# Substitutions in a nanobody against an HTH hxlR-type domain-containing protein

The target was an HTH hxlR-type domain-containing protein: MSRKNTCTAEEAAGREVCTVLDVLGRVSGKWSLGVLSETTRGPVRFAELERSLNGISRRILTLTLRQLEENGLLIRTVYPTVPPKVEYTATDEARELYAQLTGLTTWAARHATATTQTDPLSDSAHDRPDMTR

The starting nanobody, numbered sequentially along its chain, was: EVQLVESGGGVVQPGGSLRLSCAASGFTSSKAQNYWYRQAAGIERELIASINRKLFTHYVDSVKGRFTISRDNSENTMYLQMNSLRAEDTGLYYCAALPEDEDPEYGNTYWGQGTLVTVSS

All structures and changes in binding were computational predictions, and none was checked by experiment.

1. N52T, in CDR2, was expected to enhance affinity. The asparagine had hydrogen-bonded to the backbone of target E69, whereas threonine bonded to the backbone of neighbouring E70 and also packed against that residue. Its short, branched side chain probably fitted this helix more closely. Elsewhere, binder L98 and P99 picked up target R66, while framework contacts with target T77 and D92 fell away. This candidate became the working design.

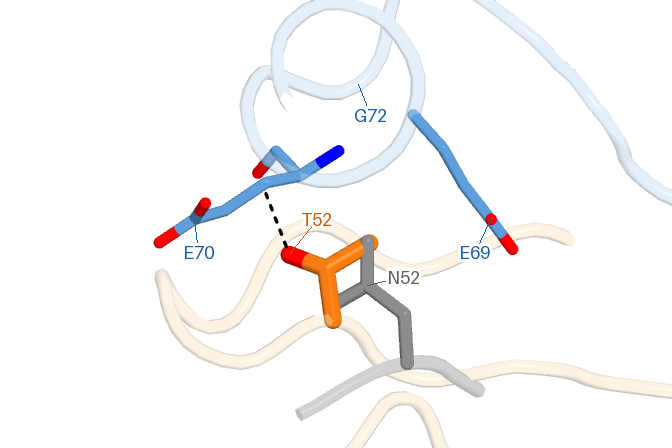
N52T beside target E69, E70 and G72, with the old side chain gray, the new one orange and target residues blue. Each close-up shows one of several predicted models, with close polar atoms joined by dashes; the text follows the consensus of the predictions, so the two can differ.

2. Y35R with T52Y gave a large predicted loss. In the working design, Y35 of CDR1 hydrogen-bonded to target E69, and T52 sat against target E70. The candidate could not be placed reliably, so there were no new contacts to read. Arginine might seem suited to this acidic patch, but it may have missed the tyrosine's geometry, or a ring at 52 may have been too bulky.

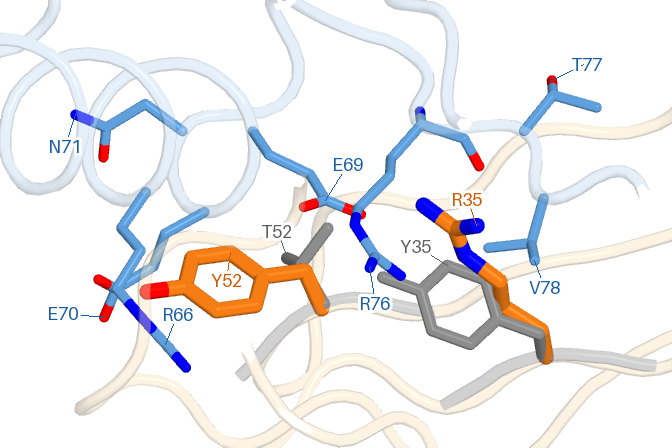
Y35R and T52Y overlaid on the earlier pose, near target E69, E70 and R76.

3. D103I and Y106L, both in CDR3, left predicted affinity about the same. Isoleucine only grazed target T62, as the aspartate had, and leucine gave up the tyrosine's faint contacts with target R58, P84 and V86. Neither greasy side chain appeared to find a surface to bury against, and neither was kept.

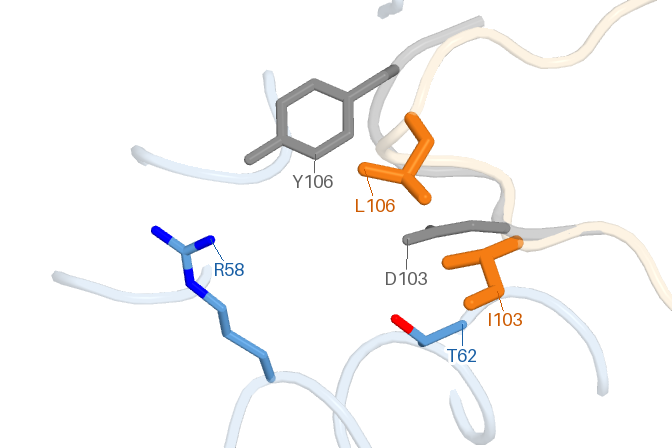
D103I and Y106L with target R58 and T62.

4. Combining E100W with T109I made no appreciable difference to predicted binding. Tryptophan lay against target R66 in place of a backbone hydrogen bond, and isoleucine exchanged the threonine's hydrogen bond to target R76 for contact with V78. Binder L98 and P99 also let go of target R66. New packing may have roughly balanced what was lost, and the working design stood.

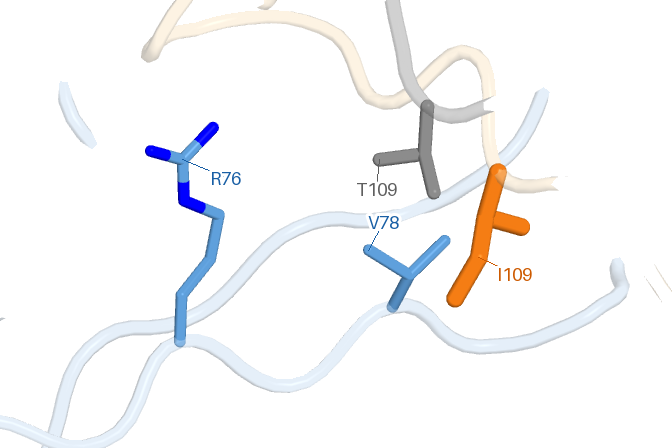
T109I with target R76 and V78.

5. K54H alone was expected to reduce affinity sharply. This CDR2 lysine had rested on target E70 and hydrogen-bonded to N71; with histidine, no dependable complex emerged. A long, positive side chain plausibly suited this acidic, polar spot, and the shorter, mostly neutral ring offered neither the reach nor the charge.

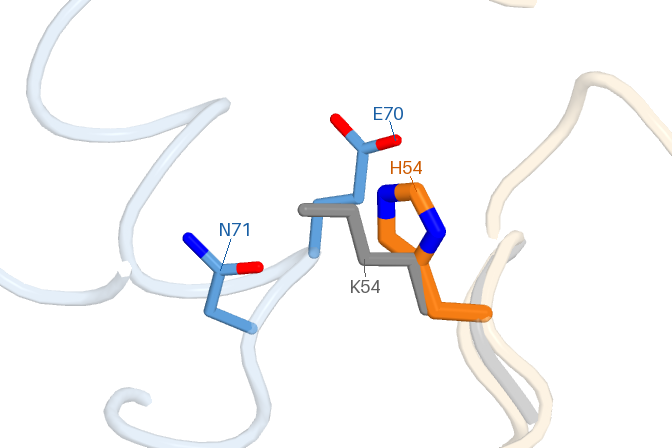
K54H superposed on the earlier pose, beside target E70 and N71.

6. G107S was predicted to be neutral. Neither glycine nor serine made a lasting contact with the target from this CDR3 position. A salt bridge from binder K64 to target D92 reappeared without evident benefit, and the serine was not carried forward.

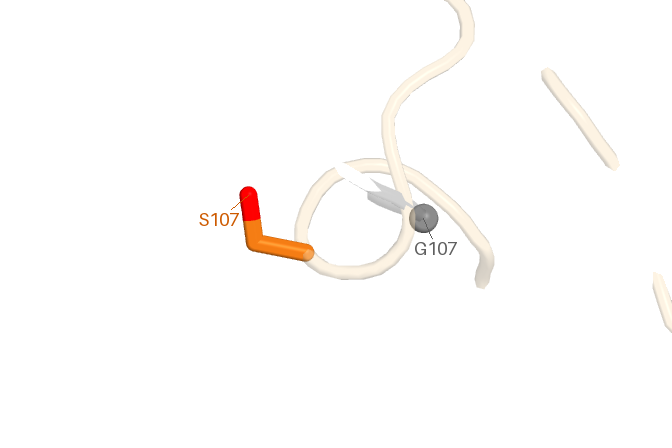
G107S, with the old binder laid onto the new pose and no target residue near enough to draw.

7. F56R together with H58F brought a steep predicted loss. In CDR2, F56 had nestled against target R26, N71 and G72, and H58 against target I75. The candidate's binding mode was uncertain. Replacing an aromatic ring with a positive charge near target R26 could have been unfavourable, though the substitution at 58 may also have contributed.

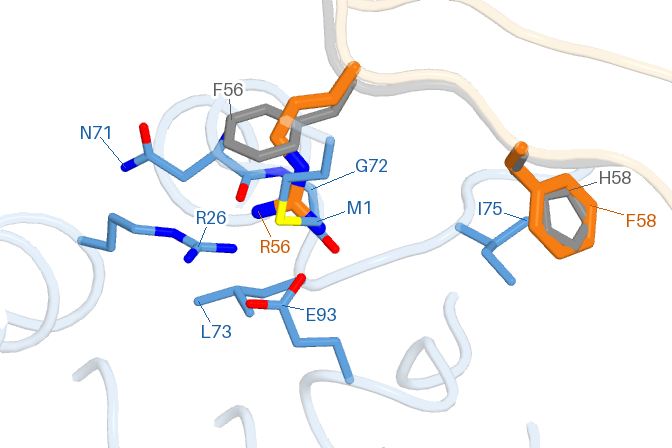
F56R and H58F on the earlier pose, with target R26, N71, G72 and I75.

8. T52H plus E105Y was expected to reduce affinity greatly. T52 had held the backbone of target E70, E105 had leaned on target F46, and their replacements yielded no convincing pose. As in candidate 2, a ring at 52 accompanied the loss, which suggested limited room there, although neither candidate tested that position alone.

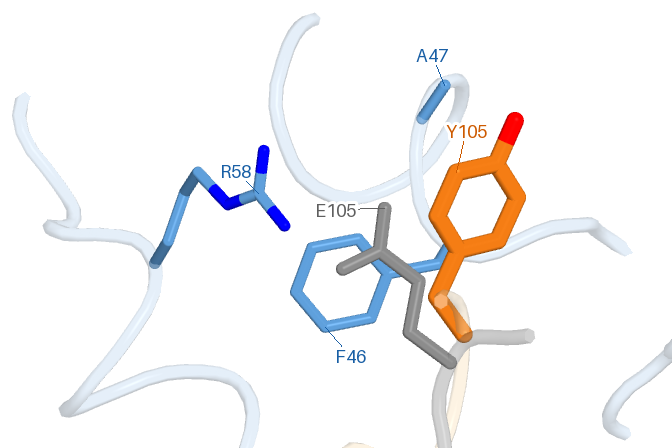
E105Y with target F46, A47 and R58.

9. For F56A with H58V, the predicted loss was large. Both substitutions removed rings that had covered the target around R26, N71, G72 and I75, and the nanobody no longer settled into a credible position. Small aliphatic side chains probably could not fill the same space, but the two effects were not separable.

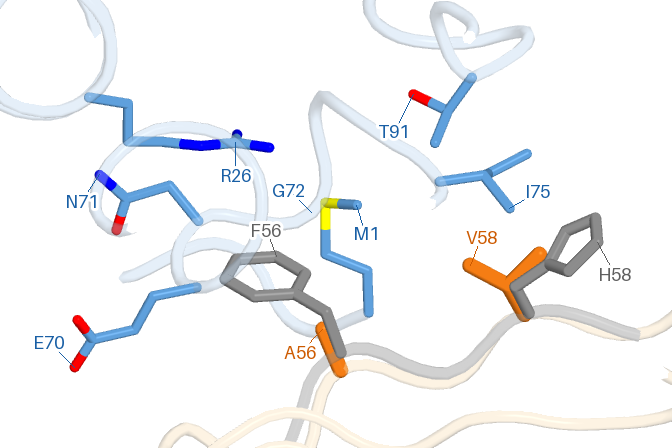
F56A and H58V overlaid on the earlier pose, near target R26, N71, G72 and I75.

10. G107Y left expected affinity essentially unchanged. Tyrosine reached P84 in a target loop, where glycine had made no steady contact. That added touch was perhaps too peripheral to matter, and the working design kept its glycine.

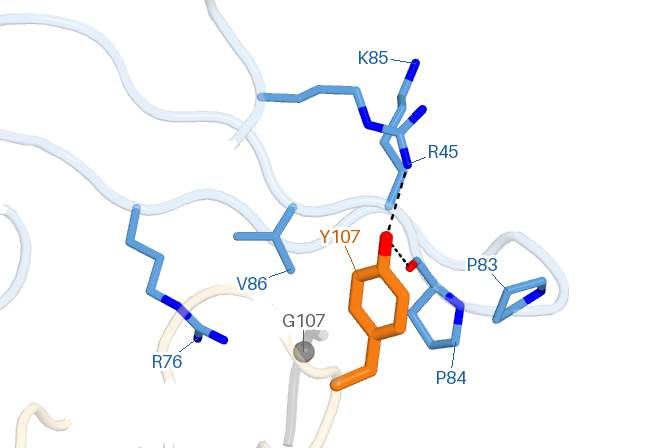
G107Y with target P83, P84, K85 and V86.

11. Q33V and D103P produced neither a predicted gain nor a loss. Valine in CDR1 preserved the glutamine's packing against target E69, while proline shed only a glancing contact with target T62. Little of substance seemed to have changed at the interface, and the pair was set aside.

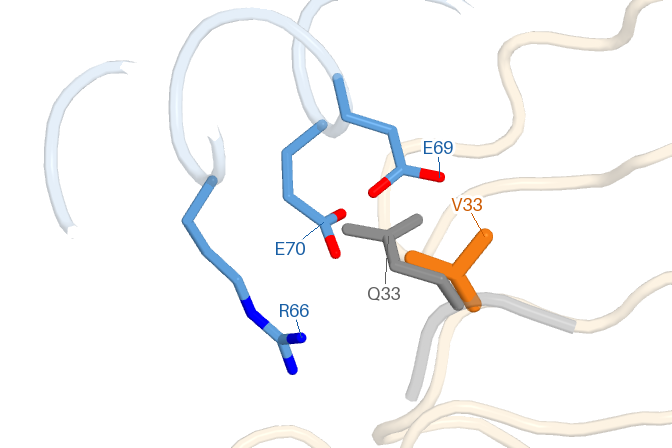
Q33V with target R66, E69 and E70.

12. Pairing K54S with E100D led to a heavy predicted loss. K54 had engaged target E70 and N71, and E100 had made a backbone hydrogen bond to target R66; the new contacts could not be modelled with confidence. Given candidate 5, losing the lysine was the likelier cause, although a cost from the aspartate could not be excluded.

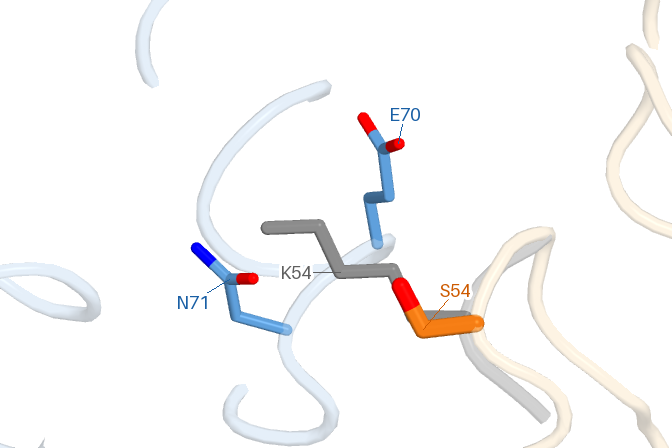
K54S on the earlier pose, next to target E70 and N71.

13. F56Q with E105F was expected to reduce affinity severely. No trustworthy arrangement replaced the one in which F56 met target R26, N71 and G72 and E105 met target F46. Arginine, alanine and glutamine at 56 had now all accompanied large losses, pointing to a need for the ring, though each came with a second substitution.

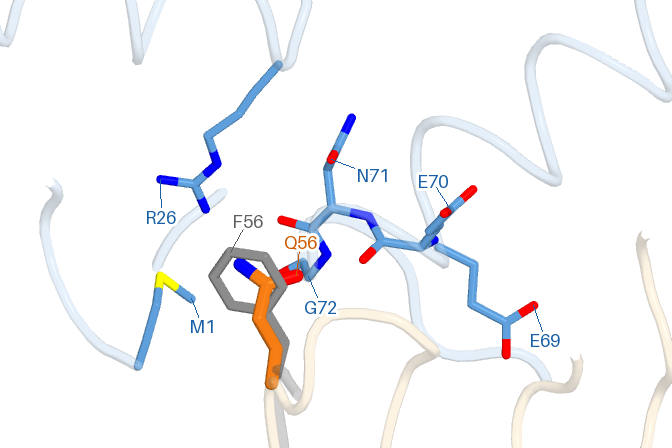
F56Q superposed on the earlier pose, with target R26, N71 and G72.

14. Y106T and T109N gave a predicted gain. Asparagine kept the hydrogen bond to target R76 and added packing against V78 on the same strand, whereas the isoleucine of candidate 4 had managed only the packing. T106, like the tyrosine, merely brushed target P84 and V86. Binder K64 regained its salt bridge to target D92, with the like-charged binder D61 nearby, and L98 and P99 lost target R66. The asparagine's double role offered a plausible explanation, but it was not isolated. Both substitutions entered the working design.

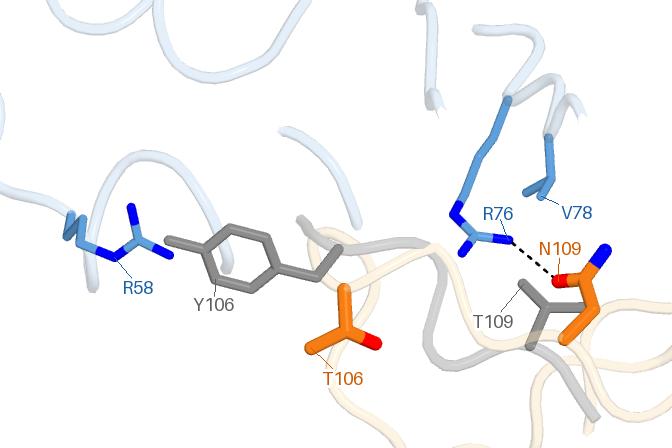
Y106T and T109N with target R58, R76 and V78.

15. E102L with E105A was expected to enhance affinity further. Leucine retained the backbone hydrogen bond to target R66. Alanine still touched target F46 but gave up the glutamate's salt bridge to target R58, which binder D103 took over. In CDR1, Q33 and Y35 added packing on target E70 and E69 respectively, and framework D61 no longer sat close to target D92. Thinning out the acidic residues of CDR3 may have let the loop settle better while leaving one to pair with the arginine. This candidate became the working design.

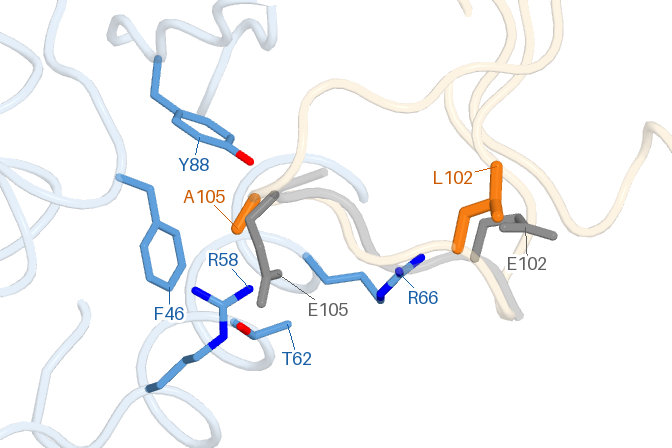
E102L and E105A with target F46, R58 and R66.

16. H58L and P104Q resulted in a predicted loss. Leucine contacted target T91 instead of I75. Glutamine reproduced the proline's packing on target T62 and R66 and its backbone hydrogen bonds to R76 and Y88. CDR3 even gained contacts, although binder Q33 lost target E70 and binder D61 again approached target D92. The cost may have come from leaving I75 or from losing the proline's rigidity; the contacts did not settle which.

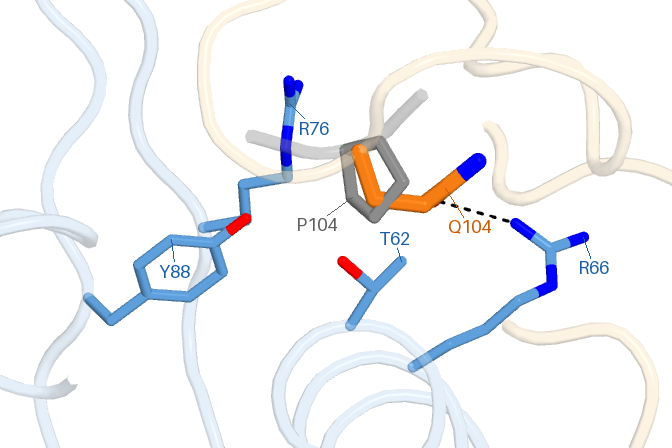
P104Q with target T62, R66, R76 and Y88.

17. Q33V, this time alone, had no clear effect on predicted affinity. Valine stayed against target E69 but did not reach E70 as glutamine had. Binder R53 gained a backbone hydrogen bond to target E70, while binder Y35 and K54 lost some packing. As in candidate 11, the position seemed to tolerate either residue, and glutamine was retained.

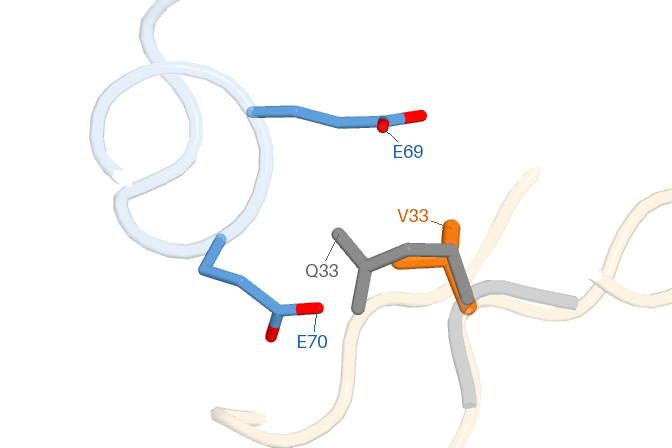
Q33V with target E69 and E70.

The best design overall was candidate 15, which carried N52T, E102L, E105A, Y106T and T109N and showed a large predicted gain over the start: EVQLVESGGGVVQPGGSLRLSCAASGFTSSKAQNYWYRQAAGIERELIASITRKLFTHYVDSVKGRFTISRDNSENTMYLQMNSLRAEDTGLYYCAALPEDLDPATGNNYWGQGTLVTVSS

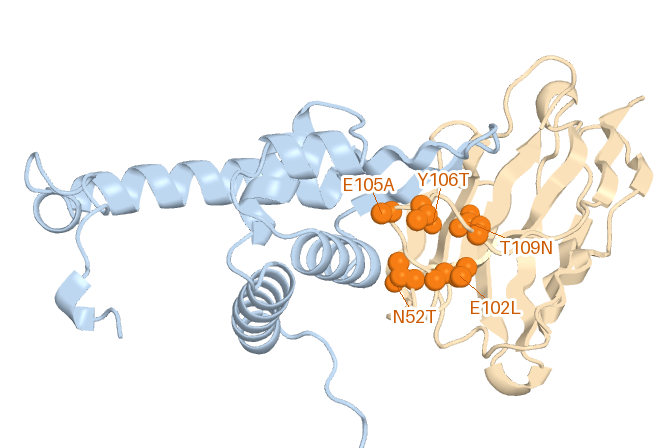
The final complex, with the target pale blue, the binder pale orange and side chains that differ from the start as orange spheres.

The predictions favoured a close CDR2 fit around target E70 to G72: a compact threonine at binder position 52, long positive side chains at 53 and 54, and phenylalanine at 56. Alongside these, binder H58 covered target I75 and binder Y35 hydrogen-bonded to target E69. In CDR3 they favoured asparagine at 109 against target R76 and V78, proline at 104 with its backbone hydrogen bonds, and a less acidic loop that kept D103 for target R58. Framework Y37, R45 and W111 supported the interface at target V78 and P80 but were never varied.

The clearest thing to avoid was replacing binder K54. On the evidence of paired substitutions, the predictions also disfavoured rings at 52, removal of the ring at 56, and replacement of H58. Binder positions 33 and 107 tolerated the residues tried, with no predicted gain.